# Interface variants of a nanobody against a DUF2508 protein

The target was a DUF2508 domain-containing protein from Eubacteriales.

Target sequence: MNYIERMEQEYIELTGRLEKLYKGIKTLEGLTADELGLMYAQYYVMKNYEEVLSRRISLAKELGKRK

Starting nanobody (VHH) sequence: QVQLVETGGGLVQPGGSLRLSCTASLFWFSYAAMNWVRQAPGKGLEWLSGISGYNGNTYYADSVKGRFTISRDNAKNTLYLQMNSLQPDDTAVYFCAKGYFDSEDIDRDVGELEYWGQGTQVTVSS

Predicted starting complex, target first:
């Protein structure tokens, strides 16, 4: 699996985890404020990573077209 | 930076159909979670539909279920909203937006969507 394909695979797995975490934040009952706060913090850390990875994939594909 | 551009709005008669398009750039559009949201004159934002990035499942607000269809074409980096059986109450500015959503949450918090297009006007009038 080449470099771009590895990034794509990681992105797909990350988006799946992010979607599940987001749903958990919105739907789980019985969470303390501290627990919910840490889930939001985790969500935003992972979302920043996802955004960077998405942009790296987009850039790599664009540079490939210029060659 | 992420760019989303909506097109396909316009004037349509009641009972008519329109297909909205949203062209995405500067991010990897495939597997991104995408949404359609509208804002009627003088009203708040209303989430309409979403498509999950990783599994591709589609979801709809009850107000549009059966009439609207969300879809995507990853080769063209384009999100679509097919709107059928349009009525005057569907008059609004329609936005595409990137971000996660909970299809089961009655409190659809559109304020957490990250990136928004500028919107396209849909007017349903005789």

The site lay on target helices. It combined nonpolar and aromatic residues (Tyr11, Ile12, Leu18, Tyr22, Tyr43, Ile57) with acidic ones (Glu8, Glu19, Glu50, Glu51) and basic ones (Lys47, Arg55, Lys61). Numbering is sequential along each chain and follows no antibody scheme.

All structures and binding outcomes below were computed, not measured. Each variant was made from, and compared with, the best design so far, termed the template.

## CDR1 and CDR2 aromatics

W28L replaced a CDR1 tryptophan that rested against target Glu8, Tyr11, Ile12, Ile57 and Lys61 and made a backbone hydrogen bond to Ser54. The mutation was predicted to weaken binding. The variant could not be placed reliably on the target, perhaps because leucine was too small to span the surface the indole had covered.

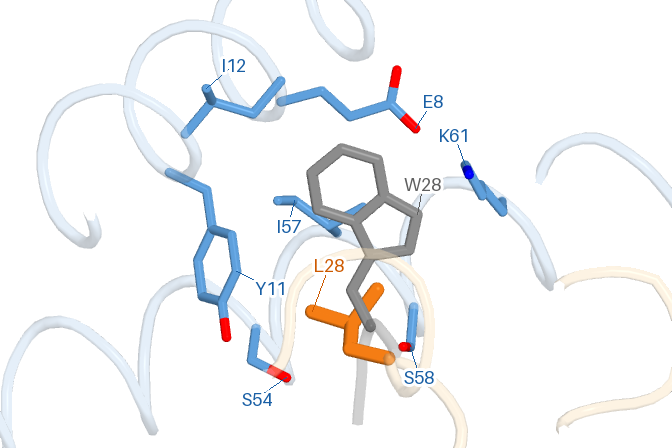
W28L among target Glu8, Tyr11, Ile12, Ile57 and Lys61, with the old side chain gray, the new one orange and target residues blue. In every panel, a dashed line is a polar contact in that particular model; the text follows the consensus of the predictions, so the two can differ.

Y54F removed the hydroxyl from a CDR2 tyrosine lying against target Gly16. The binder ended up with about the same predicted affinity, and the template was retained. Phe54 had no lasting contact, and the pose shifted: in CDR3, Tyr100 left target Tyr22 and gained a backbone hydrogen bond to Lys47, while binder Phe101 and Asp102 reached target Tyr43 and Tyr11, respectively. These changes may have offset one another.

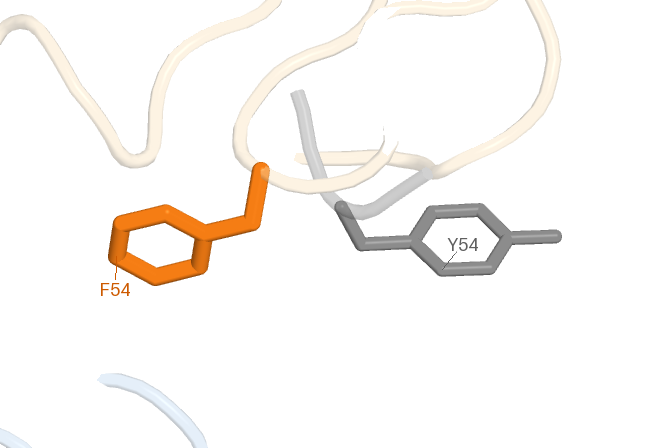
Y54F, with the old binder superposed on the new pose and no target residue near enough to draw.

Y31E put a carboxylate in place of a CDR1 ring that contacted target Tyr11 and Ile12. The model marked this variant as probably a far worse binder. No dependable pose emerged, plausibly because a charge was costly to bury against these largely nonpolar side chains.

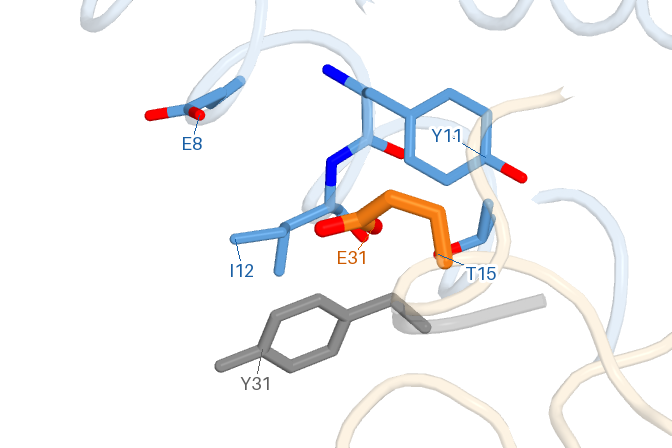
Y31E superposed on the earlier pose, beside target Glu8, Tyr11, Ile12 and Thr15.

## The CDR3 base opposite target Glu51

Y115K changed a tyrosine that leaned on target Glu51 and hydrogen-bonded to it. With lysine in place, predicted affinity rose sharply, and the variant became the template. Lys115 formed a salt bridge with Glu51, which apparently outweighed any repulsion from nearby target Arg55.

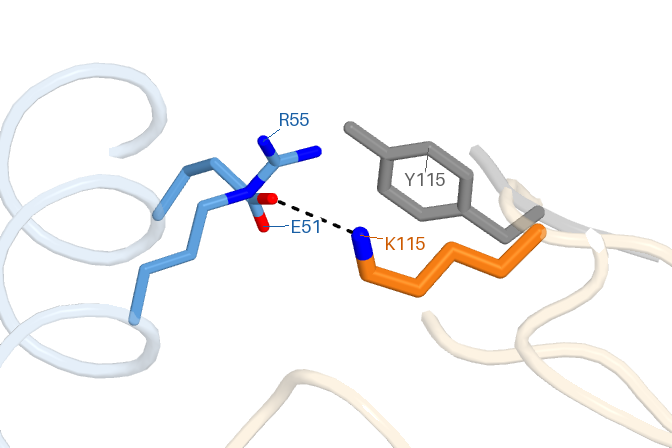
Y115K beside target Glu51 and Arg55.

## CDR1 opposite target Tyr11 and Ile12

W28R exchanged the indole, which here contacted target Glu8, Tyr11, Ile12, Ser54, Ile57 and Lys61, for a long cationic side chain. The expected effect was much weaker binding. The model found no convincing pose. Although arginine could in principle pair with Glu8, it probably made a poor cover for the isoleucines.

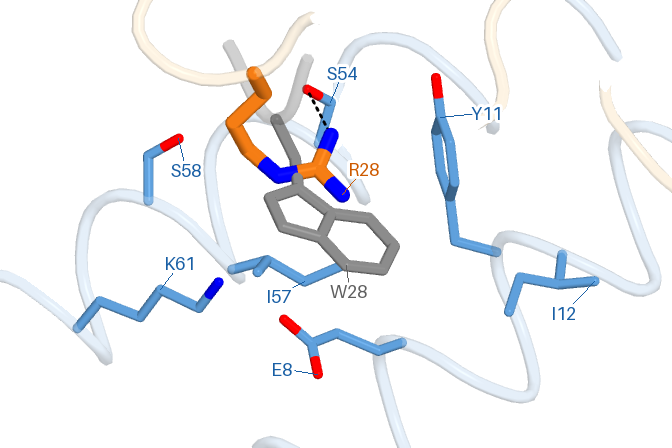
W28R among target Glu8, Tyr11, Ile12, Ser54, Ile57 and Lys61.

Y31F removed only the hydroxyl from the ring touching target Tyr11 and Ile12. The binder came out better in the prediction, and the mutation was carried forward. Phe31 kept both contacts. Elsewhere, binder Ser103 gained a hydrogen bond to target Glu19 and binder Asp105 a salt bridge to target Lys23, although binder Tyr100 left target Tyr43 and binder Lys98 approached the like-charged target Lys47. Taken with Y31E, this suggested a preference for a nonpolar ring, though the CDR3 changes may have contributed.

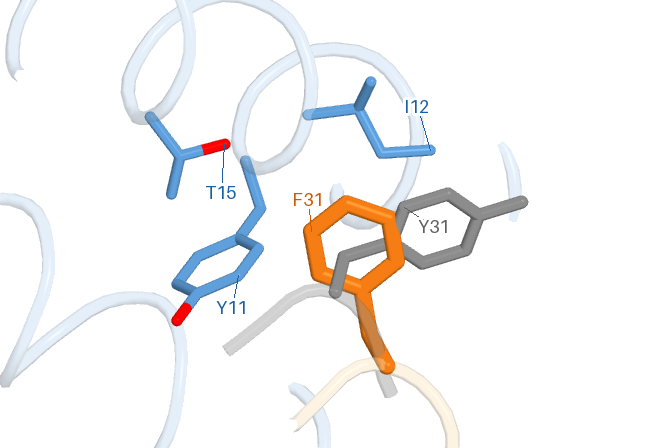
Y31F beside target Tyr11, Ile12 and Thr15.

## CDR3 near target Glu19, and CDR1 position 28

S103R replaced the CDR3 serine that hydrogen-bonded to target Glu19. It was rated as probably a worse binder. Arg103 found no stable partner despite the nearby acid, and the pose moved. Binder Ser52, Tyr54 and Lys98 engaged target Glu19, Gly16 and Glu50, respectively, but binder Phe101 lost target Leu18 and Glu19. The bulkier side chain may have unseated the loop.

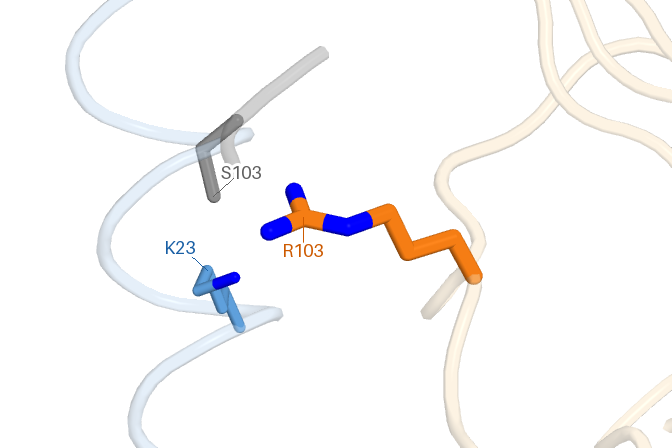
S103R near target Lys23, with the old binder superposed on the new pose.

W28L was tested again, now alongside Phe31 and Lys115, with the tryptophan making the same contacts as at the start. When leucine was introduced, computed affinity fell steeply. The pose was again uncertain, suggesting that the accepted mutations could not compensate for the missing indole.

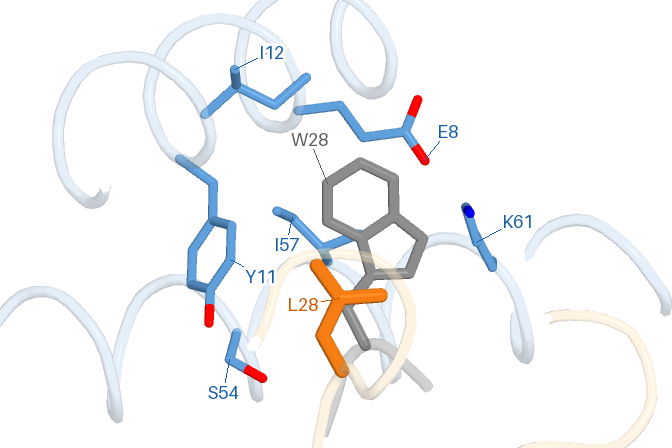
W28L among target Glu8, Tyr11, Ile12, Ser54, Ile57 and Lys61.

Y100R altered a CDR3 tyrosine that, in this template, rested against target Lys47. The mutation was predicted to strengthen binding and joined the template. Arg100 lay along target Tyr22 and hydrogen-bonded to Tyr43, while binder Asp105 lost its salt bridge to target Lys23. Arginine's reach and its flat, hydrogen-donating end probably suited this pair of tyrosines.

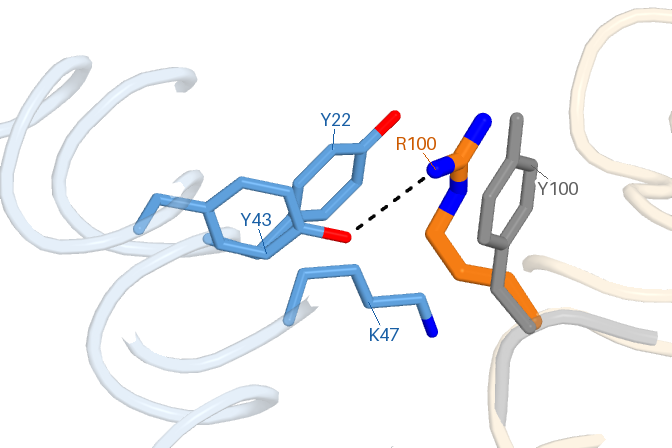
Y100R with target Tyr22, Tyr43 and Lys47.

F101N substituted a small amide for the CDR3 ring seated against target Leu18, Glu19 and Tyr22. The binder ended up with lower modelled affinity. Asn101 only grazed Glu19, and binder Arg100 traded its hydrogen bond to target Tyr43 for a salt bridge with Glu19. That ion pair apparently did not repay the lost nonpolar contact.

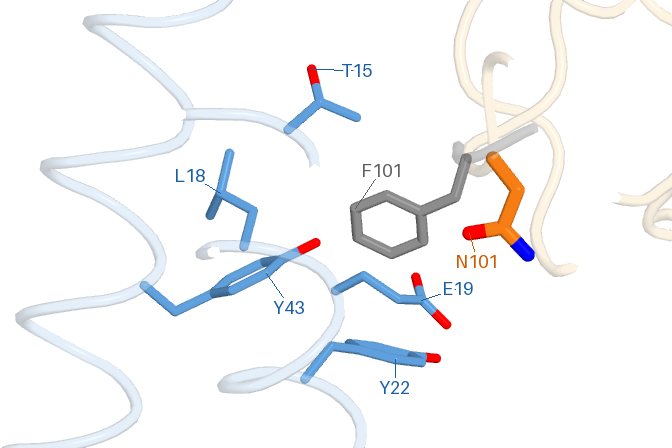
F101N among target Thr15, Leu18, Glu19, Tyr22 and Tyr43.

W28K placed lysine where the indole stretched from target Glu8, Tyr11 and Ile12 to Ile57 and Lys61. The prediction indicated a far worse binder. As with leucine and arginine, no reliable pose was obtained, consistent with a need for a broad aromatic surface here.

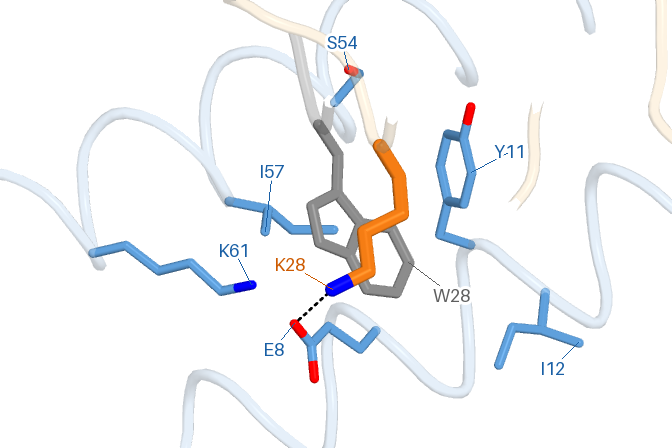
W28K among target Glu8, Tyr11, Ile12, Ile57 and Lys61.

F101H put a smaller, polar ring at the position contacting target Leu18, Glu19 and Tyr22. With histidine there, predicted affinity fell. His101 touched and hydrogen-bonded to Glu19 but lost Leu18 and Tyr22, and binder Arg100 lost its bond to target Tyr43. As with asparagine, a polar interaction seemed a poor substitute for hydrophobic coverage.

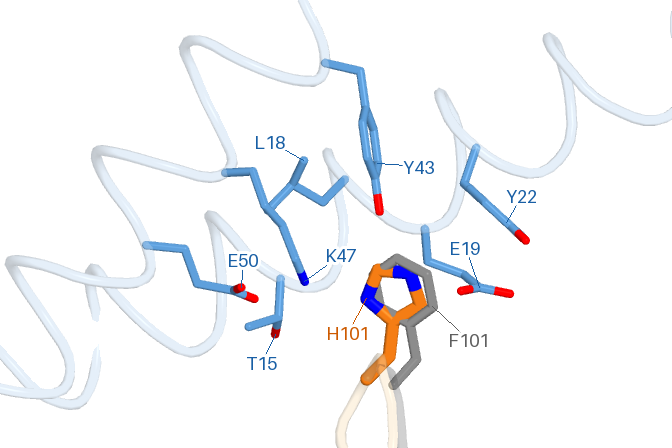
F101H with target residues including Leu18, Glu19, Tyr22 and Tyr43.

## The edges of CDR1 and CDR3

L26D changed a CDR1 leucine in only light contact with target Glu51, Arg55 and Ser58. The mutation was expected to weaken binding greatly. Asp26 still brushed Arg55 and Ser58, so the contacts did not explain the size of the loss. The leucine may have helped shape the loop carrying Trp28.

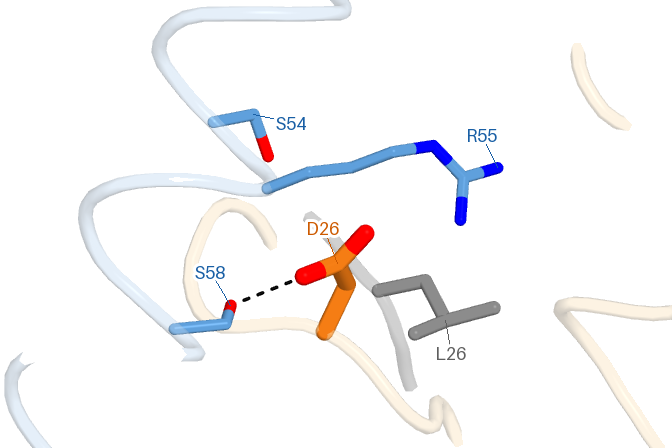
L26D near target Ser54, Arg55 and Ser58, with the old binder superposed on the new pose.

K98V replaced a CDR3 lysine that had paired with target Glu50 in the starting design but had no persistent target contact in this template. The binder came out far worse in the calculation and could not be positioned with confidence. Direct contacts offered no explanation, although the lysine might have supported the loop or balanced nearby negative charge.

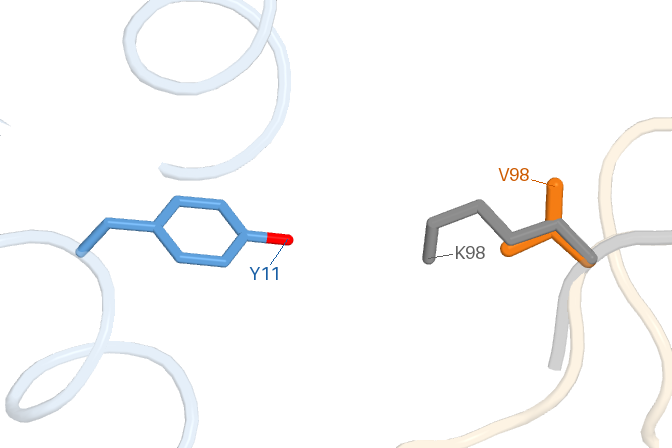
K98V superposed on the earlier pose, with target Tyr11.

## CDR3 opposite target Lys47

E114Q neutralized a glutamate that formed a salt bridge with target Lys47 while lying near the like-charged Glu50. The variant was rated as probably a weaker binder. Gln114 only skimmed Lys47, although binder Arg100, Phe101 and Asp102 gained contacts with target Lys47, Tyr43 and Tyr11, respectively. The salt bridge seemed worth more than relief from repulsion.

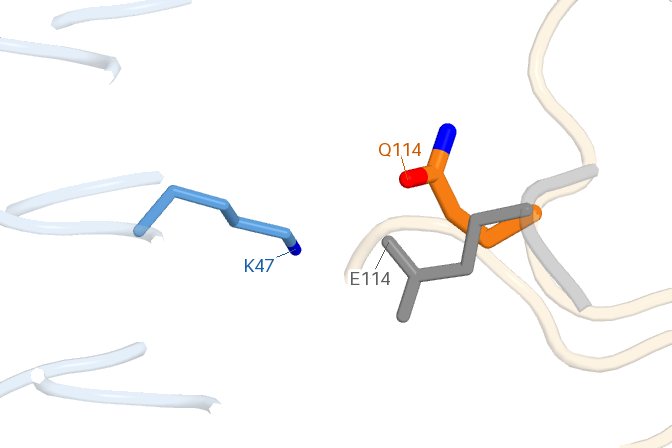
E114Q beside target Lys47.

E114A cut the same partner of target Lys47 back to a methyl group. When alanine was introduced, predicted affinity dropped sharply. Ala114 made no sustained contact. The gains seen with glutamine recurred, but binder Arg100 lost its bond to target Tyr43 and binder Glu112 left target Tyr22. Both charge and length therefore appeared to matter.

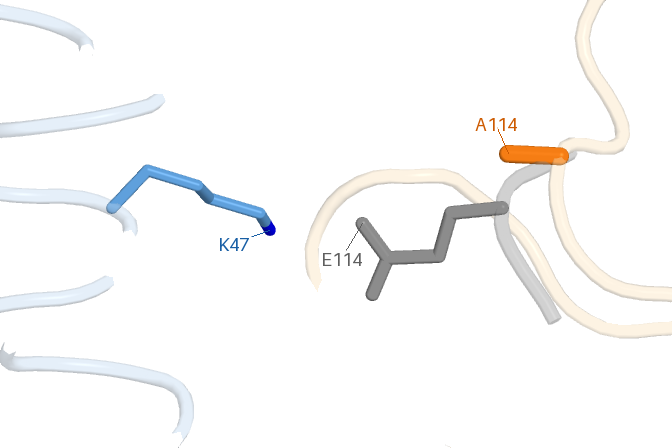
E114A beside target Lys47.

## The assembled interface

The best design was Y31F+Y100R+Y115K, predicted to bind far better than the start through a confidently modelled interface.

Final sequence: QVQLVETGGGLVQPGGSLRLSCTASLFWFSFAAMNWVRQAPGKGLEWLSGISGYNGNTYYADSVKGRFTISRDNAKNTLYLQMNSLQPDDTAVYFCAKGRFDSEDIDRDVGELEKWGQGTQVTVSS

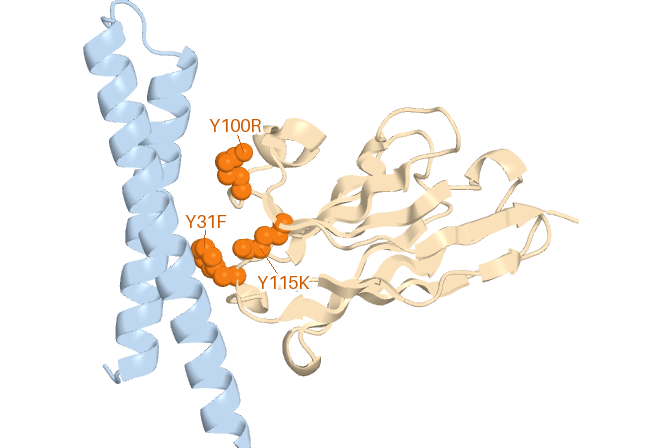
The final complex, with the target pale blue, the binder pale orange and the side chains of Y31F+Y100R+Y115K as orange spheres.

The predictions favored aromatic coverage of the target's nonpolar patches: binder Trp28 across target Tyr11, Ile12 and Ile57, binder Phe31 against target Tyr11 and Ile12, and binder Phe101 over target Leu18, Glu19 and Tyr22. Around these, they favored arginine at binder position 100 for target Tyr22 and Tyr43, and a small hydrogen-bonding residue at 103 for target Glu19. Complementary charges completed the interface, with binder Glu114 facing target Lys47 and binder Lys115 facing target Glu51.

On the binder, the predictions disfavored leucine or basic residues at 28, an acid at 26 or 31, polar replacements at 101, arginine at 103 and loss of charge at 114. They also favored retaining Leu26 and Lys98, where sparse target contact did not mean that a residue could be freely replaced.